A nanobody against a TonB C-terminal domain-containing protein

The starting design was a 113-residue nanobody modelled against the side of a TonB C-terminal domain-containing protein from Alcaligenaceae. All structures and effects on binding described here were computed, and none has been tested experimentally.

Target sequence: MIKTIATTTLLVAFLGINVAHADTDKNHEQLNQTILECAHAKLHFAYRQDNLKAHYEVLVDDKLQASDAQITHPSGEKAFDQAVIKALKDCPKYPEALRNSRFNGVFKYTR

Starting nanobody: DVQLQASGGGSVQAGGSLRLSCVASQNIVDKAYLGWYRQVPGSQRERVALIHDRFESYAGSVEGRFTISRDNAKNSIYLQMNNLKPEDSAVYYCRASYRGSYWGQGTQVTVSS

Co-folded model of the target and the binder:
Amino acid sequence: MIKTIATTTLLVAFLGINVAHADTDKNHEQLNQTILECAHAKLHFAYRQDNLKAHYEVLVDDKLQASDAQITHPSGEKAFDQAVIKALKDCPKYPEALRNSRFNGVFKYTR
Amino acid sequence: DVQLQASGGGSVQAGGSLRLSCVASQNIVDKAYLGWYRQVPGSQRERVALIHDRFESYAGSVEGRFTISRDNAKNSIYLQMNNLKPEDSAVYYCRASYRGSYWGQGTQVTVSS
Repeated sequence: MIKTIATTTLLVAFLGINVAHADTDKNHEQLNQTILECAHAKLHFAYRQDNLKAHYEVLVDDKLQASDAQITHPSGEKAFDQAVIKALKDCPKYPEALRNSRFNGVFKYTR
Repeated sequence: DVQLQASGGGSVQAGGSLRLSCVASQNIVDKAYLGWYRQVPGSQRERVALIHDRFESYAGSVEGRFTISRDNAKNSIYLQMNNLKPEDSAVYYCRASYRGSYWGQGTQVTVSS
């Protein structure tokens, strides 16, 4: 009984203390930073010389994954466009604040 | 430990320009993930622009108007902001991620219509 109560309280306290004491703004900030840096870290592209610019849109589902990622204005180099889409889809978890939402942006490649 | 000092904020009329600067205390600008973020009171801090290696990225709302850049010799990153809109009013923060996560102090940008 005491161990069961302590275990339940301890598990909730560990998860609750970390989550509750980790400021909601700080948690969202860390996740946002991770996604931005994650996409850059997942972007693998080797091209000799070009100023490439791809516009994209991402739909984030209820599992915090990119349910869709598409190029809305192509760069002119299909390999770069495909690398951008792959990078956005390879990020394993988007921030909670983006659940069931869409966002857009631009990736540029400069030699 | 890296320290970042942001500057260049101010008040400007819509359509105007500002250039934000962020100086790093260590020579990491050529290696780090470097970015600008902004925050309006009551909202989450949102991405504006990031640069790493040969790649830049921008929020769609600032594309074509804002440009991130870096100068390794000056250990600095910049945000050139053109055609400013009232919606761009926020506190702007620079960030570096290199063996740690570091944030600059905010610099206020206020755009009046």

Residues are numbered sequentially along each chain, without an antibody numbering scheme. The nanobody's CDR2 ran alongside a target strand, with backbone hydrogen bonds from binder R54, E56, Y58 and the neighbouring G60 to target T110, K108, V106 and N104, respectively. Binder Y33, R47 and L50 lay against the target helix carrying L36, E37 and H40. Salt bridges joined binder R95 to target E37 and binder E63 to target K53. This design served as the first lead.

The first variant, Y33A, removed a CDR1 ring that rested on target E37 and H40. Its predicted affinity trailed that of the starting design. The alanine made no steady contact and the pose shifted, suggesting that the ring helped seat the nanobody on the helix.

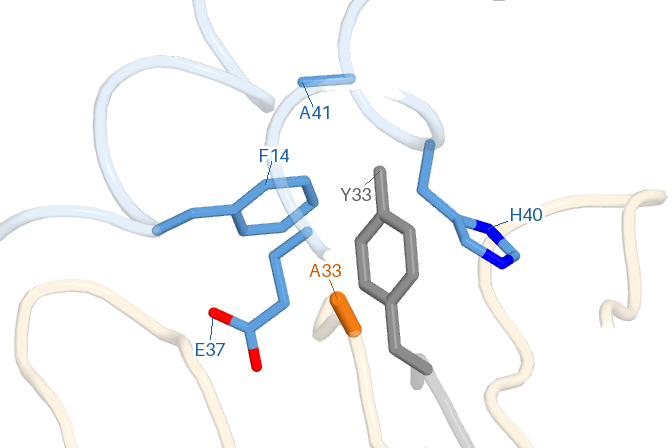
Y33A near target E37, H40 and A41, with the old side chain in gray, the new one in orange and target residues in blue. These views use one predicted model apiece and draw its polar contacts as dashes; some don't hold up in repeat predictions, and the text doesn't count them.

E56W put a large aromatic in place of a CDR2 glutamate whose backbone bonded to target K108. Predicted binding strength was far lower than for the starting design. No reliable pose emerged, so the cause was unclear, though the indole may have been hard to fit beside the paired strands.

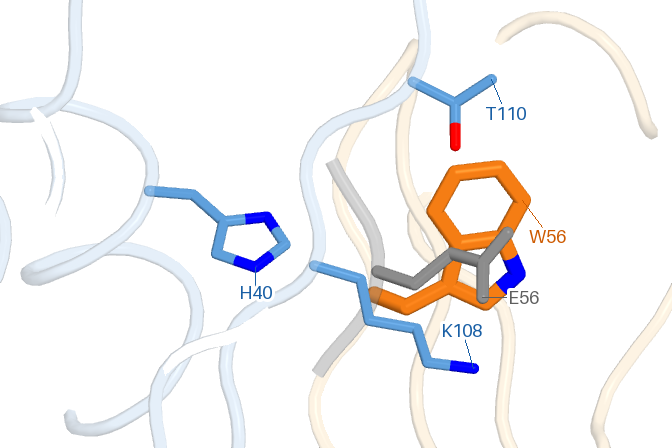
E56W with target H40, K108 and T110.

E56G/A59M stripped the side chain from that same position and enlarged binder A59, which only grazed target N104 and G105. Modelled with the target, this variant seemed a much weaker binder. It too lacked a dependable pose. Glycine could have loosened the strand, or methionine could have crowded it.

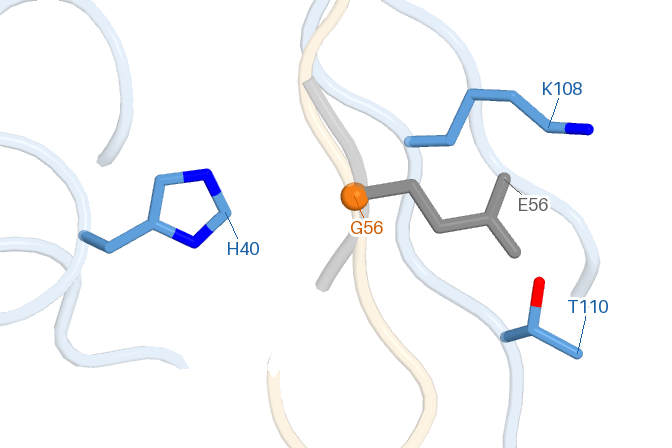
E56G with target H40, K108 and T110, the variant laid onto the earlier design's pose.

L50A/E56F paired a phenylalanine at 56 with a trim of binder L50, which had leaned on target L36, E37 and H40. Predicted affinity increased, and this variant became the current lead. A50 touched only L36, while F56 kept the backbone bond to K108 and added packing on target T110. New hydrogen bonds ran from binder H52 to the target H40 backbone, from R95 to target N32 and from S97 to target E37. The smaller residue may have let the helix settle while the ring added surface, but neither substitution was tested alone.

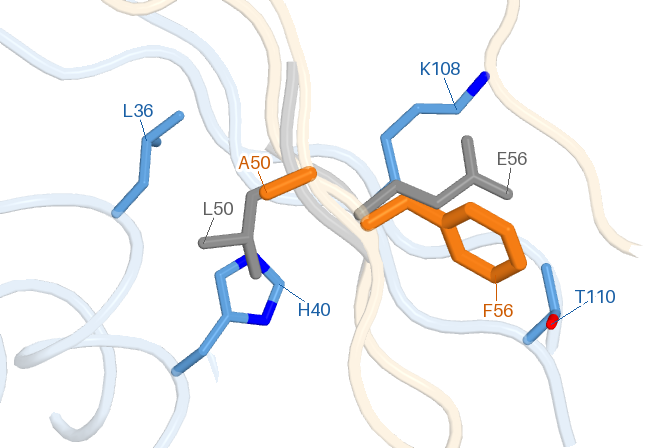
L50A/E56F with target L36, H40, K108 and T110, the old binder laid onto the new pose.

F55Y added a hydroxyl to a CDR2 ring nestled among target L43, Y47, F80 and Y109. With it, the binder was predicted to hold the target much less firmly than the current lead did. The tyrosine kept those neighbours and bonded to the L43 backbone, but the pose moved. Binder R47 lost target F103 and N104, and binder Q44 lost target A97. Satisfying the hydroxyl may have cost contacts elsewhere.

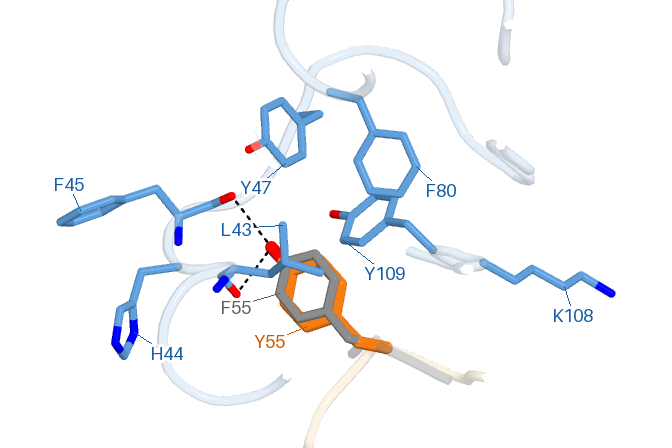
F55Y among target L43, F45, Y47, F80 and Y109.

Y33N/S57G changed two binder residues that met target H40. Y33 also covered target L36 and E37, while S57 hydrogen-bonded to H40 and touched target F107. The affinity predicted for the pair fell far short of the current lead's. The model found no convincing pose, plausibly because H40 lost both partners at once.

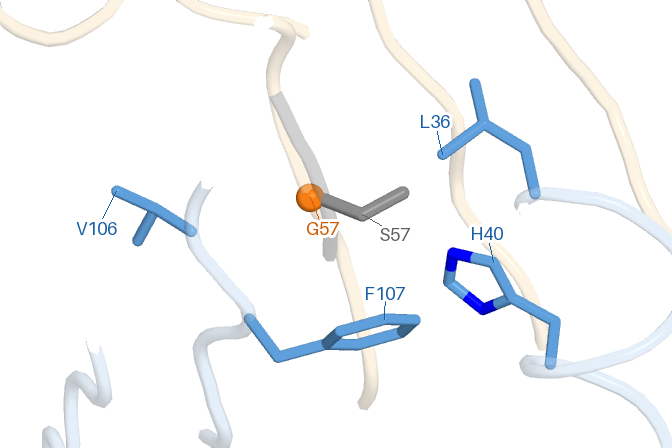
S57G with target L36, H40, V106 and F107, the variant laid onto the earlier design's pose.

R54Y replaced a CDR2 arginine that lay along target Y109, T110 and R111 and bonded to the backbone of the last two. Computed binding strength was far below the current lead's. The complex had no trustworthy pose. A rigid ring may have been unable to follow the target's tail as the long, flexible arginine did.

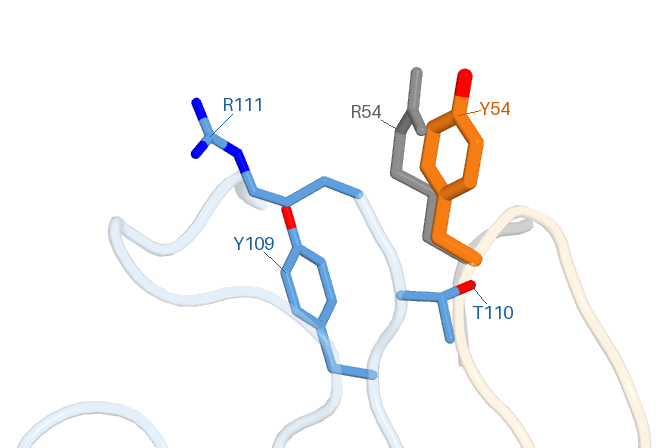
R54Y with target Y109, T110 and R111, the variant laid onto the earlier design's pose.

Y33F removed only the hydroxyl from the ring covering target L36, E37 and H40. In the modelled complex, this variant seemed about as good a binder as the current lead, which stayed in place. Phenylalanine kept the same helix contacts, although the pose shifted and the H52 bond to target H40 and the R95 bond to target N32 disappeared. The ring apparently mattered more than its hydroxyl.

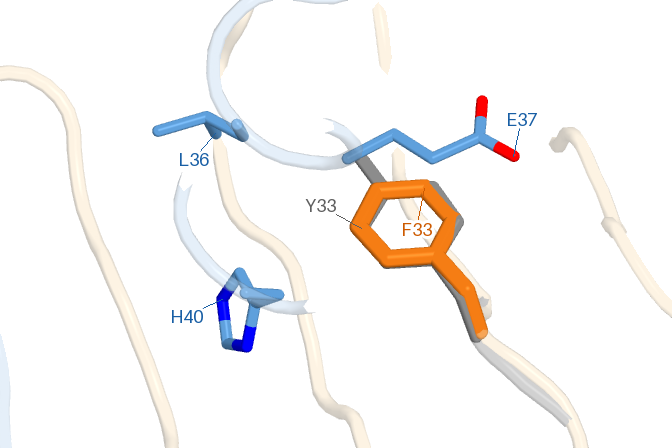
Y33F with target L36, E37 and H40, the old binder laid onto the new pose.

A50D/R95L placed an acid where the binder touched target L36 and removed the CDR3 arginine that bonded to target N32 and formed a salt bridge with E37. Predicted affinity dropped sharply. D50 hydrogen-bonded to target H40 and L95 still touched N32, but the salt bridge was gone, and in a shifted pose binder R47 left target F103 and N104. Together, the substitutions made the binder more negative near an acidic residue, a likely mismatch.

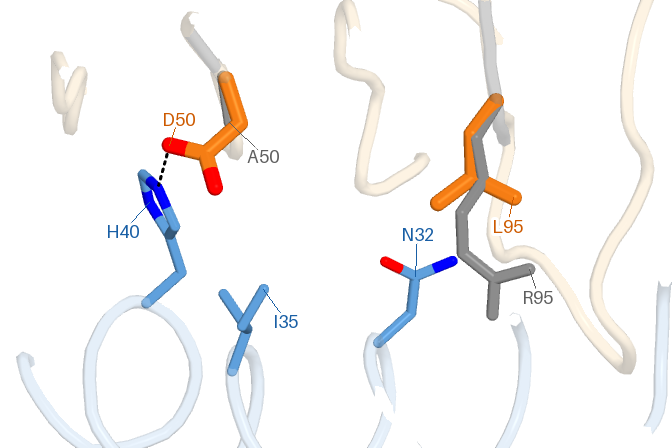
A50D/R95L with target N32, I35 and H40, the old binder laid onto the new pose.

Y33W enlarged the ring resting on target L36, E37 and H40. The binder was then expected to hold the target less firmly. Tryptophan reached E37 and H40 but not L36, and binder H52 lost its bond to H40 while S97 lost its packing on E37. The wider ring probably fitted the helix less neatly.

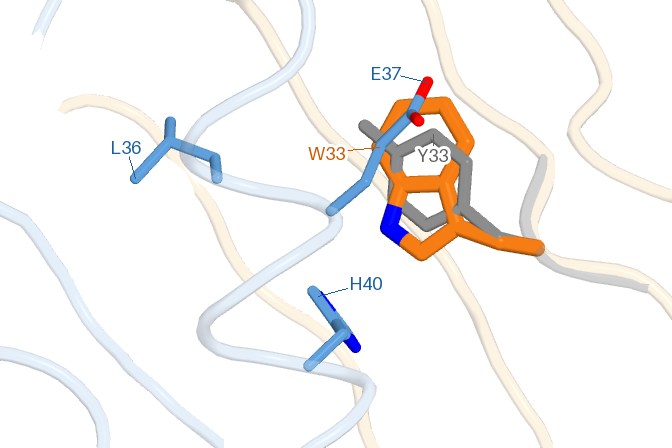
Y33W with target L36, E37 and H40, the old binder laid onto the new pose.

S101D introduced a negative charge at a CDR3 serine that just brushed target E37. The modelled affinity lagged far behind the current lead's. The aspartate found no stable partner, the pose moved, and binder R47 and H52 lost their hydrogen bonds to the target backbone. Repulsion from E37 or nearby acids could explain such a large effect at the edge of the interface.

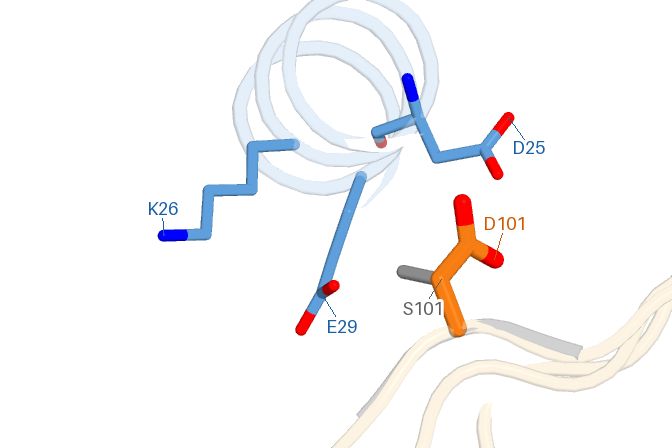
S101D near target D25, K26 and E29, the old binder laid onto the new pose.

Y58W enlarged a CDR2 residue that bonded to target V106 through its backbone and leaned on target K108. Predicted binding strength was higher than for the current lead, and the substitution was carried forward. Tryptophan preserved the backbone bond and spread across target K53, V106 and K108, while binder E63 gave up its contact with V106. The broad indole likely suited a surface formed by valine and the hydrocarbon stems of the lysines.

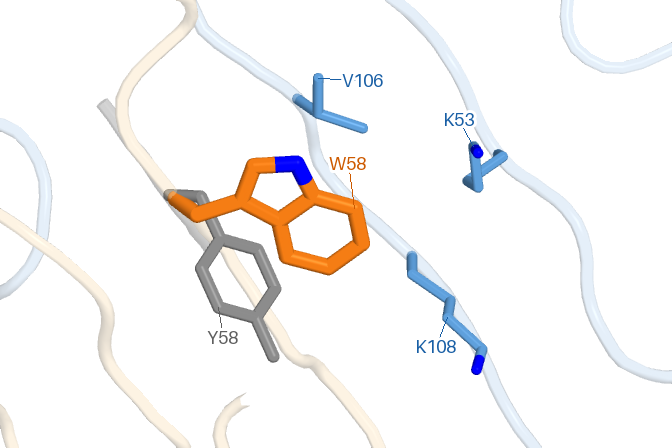
Y58W with target K53, V106 and K108.

Y33N/F56L exchanged two rings for smaller side chains: Y33 on target L36, E37 and H40, and F56 on target T110. Modelled in complex, the variant appeared to be a weaker binder than the current lead. N33 touched only E37, and L56 retained the backbone bond to target K108 without reaching T110. Either loss of packing could have contributed.

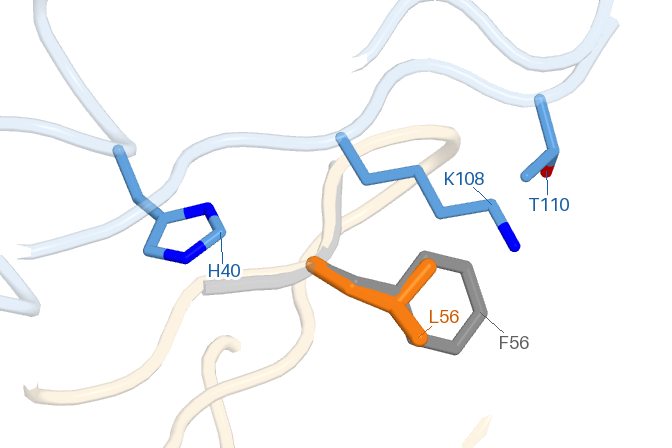
F56L with target H40, K108 and T110.

R54Q put a shorter, neutral side chain in place of the arginine running along target Y109, T110 and R111. Predicted affinity decreased greatly. As with tyrosine here, no reliable pose formed. Both replacements could in principle make the backbone bond to T110, so arginine's reach or charge was probably important.

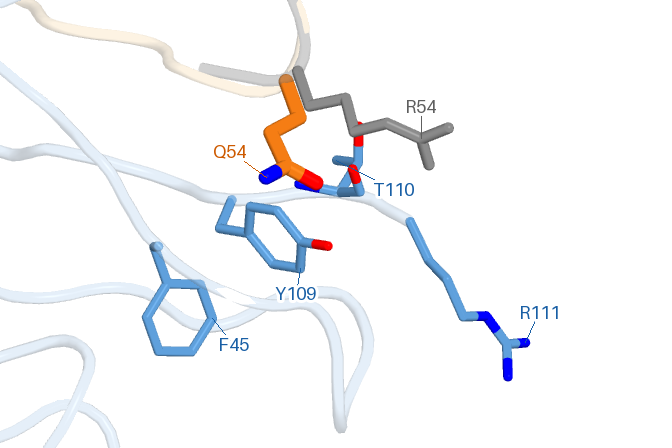
R54Q with target Y109, T110 and R111, the variant laid onto the earlier design's pose.

F55Y was then tried on the lead containing W58, where binder F55 sat against target L43, F45, F80 and Y109. The binder was predicted to hold the target more firmly, and this variant became the current lead. Y55 packed on L43, H44, F80 and Y109, and its hydrogen bond went to the backbone of F45 rather than L43. Only Y58W separated this from the earlier F55Y variant, so the tryptophan may have steadied a pose that could accommodate the hydroxyl.

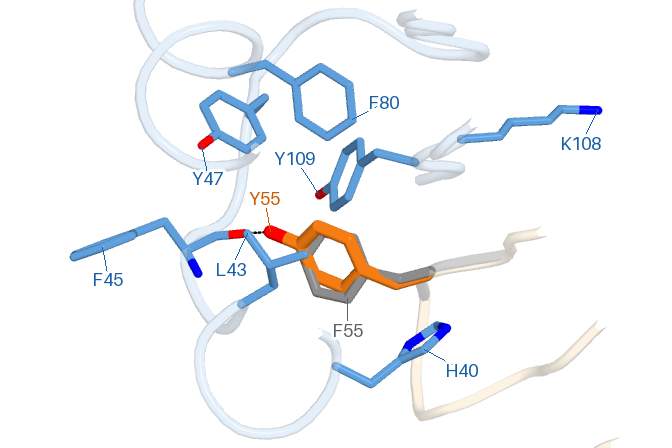
F55Y among target L43, F45, Y47, F80 and Y109.

H52F swapped a CDR2 histidine lying against target H40 for a larger, nonpolar ring. Its computed affinity trailed the current lead's by a wide margin. With no dependable pose, the contacts offered no explanation, though this spot may have needed a compact, polar side chain.

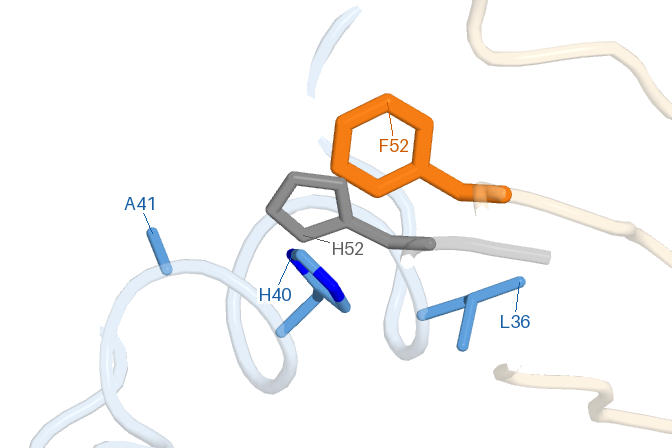
H52F with target L36, H40 and A41.

F56M/R95G removed both the ring on target T110 and the arginine paired with target E37. Binding strength in the model was much lower than for the current lead. M56 kept its backbone bond but packed on target K108 instead of T110, and G95 barely reached target L31. The pose shifted, and binder R47 lost its bond to target N104. Losing the salt bridge was a plausible cause, although methionine may have shared the blame.

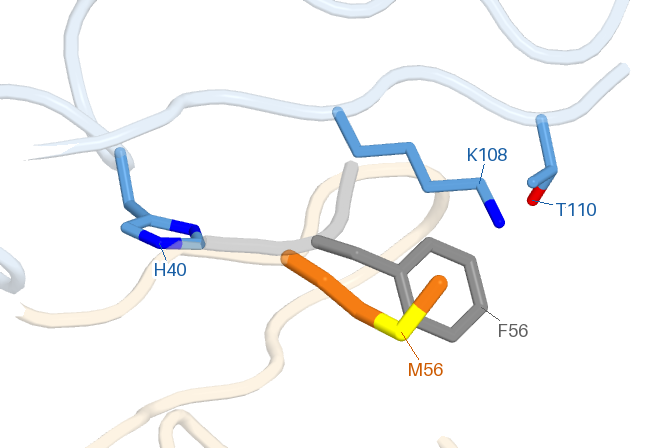
F56M with target H40, K108 and T110.

S57W put a bulky ring in place of the serine that bonded to target H40 and touched F107. The modelled variant seemed a far weaker binder than the current lead. W57 kept contact with F107 and bonded to target Y56, but lost H40. As the pose shifted, binder Y33 left target L36 and binder R47 left target F103 and N104. There was probably too little room between helix and strand for tryptophan.

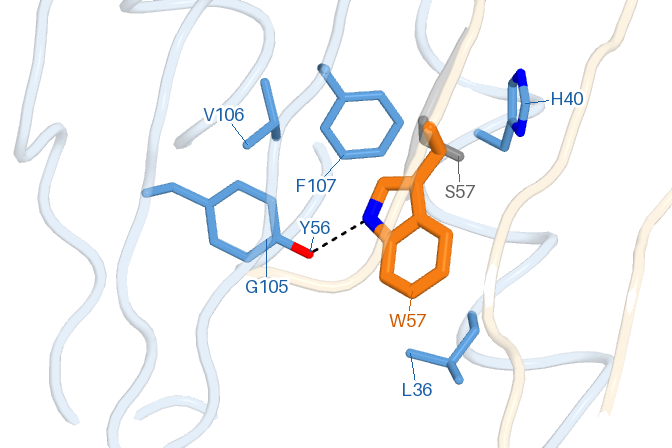
S57W with target H40, Y56, V106 and F107.

The best design overall was L50A/F55Y/E56F/Y58W, with a confidently modelled interface and predicted binding far stronger than at the start.

Final nanobody: DVQLQASGGGSVQAGGSLRLSCVASQNIVDKAYLGWYRQVPGSQRERVAAIHDRYFSWAGSVEGRFTISRDNAKNSIYLQMNNLKPEDSAVYYCRASYRGSYWGQGTQVTVSS

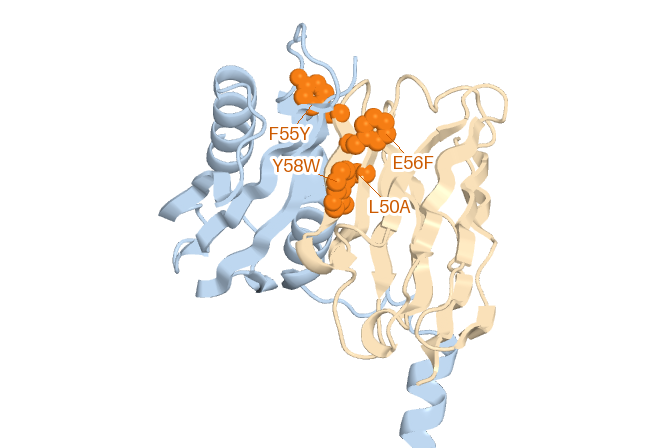
The final complex, with the target in pale blue, the binder in pale orange and side chains that differ from the start as orange spheres.

For this target, the predictions favored a CDR2 paired backbone to backbone with the stretch from target N104 to T110, with side chains chosen to fit on either side. That meant arginine at binder 54 along the target's tail, tryptophan at 58 over target K53, V106 and K108, and an aromatic at 55 among target L43, F80 and Y109. Tyrosine was preferred at 55 only with W58 present. Phenylalanine at 56 and alanine at 50 were favored as a pair.

Against the helix, the predictions favored tyrosine or phenylalanine at binder 33, histidine at 52 and a small serine at 57 around target H40, and R95 opposite target E37, though R95 was never changed alone. They also favored poses that kept binder R47 on target F103 and N104. They argued against adding acids near E37, adding bulk at 52 or 57, shrinking or enlarging the ring at 33, and replacing R54. Tryptophan at 56 also fared poorly in the starting design, so large aromatics were favored only where the target offered a surface to fit them.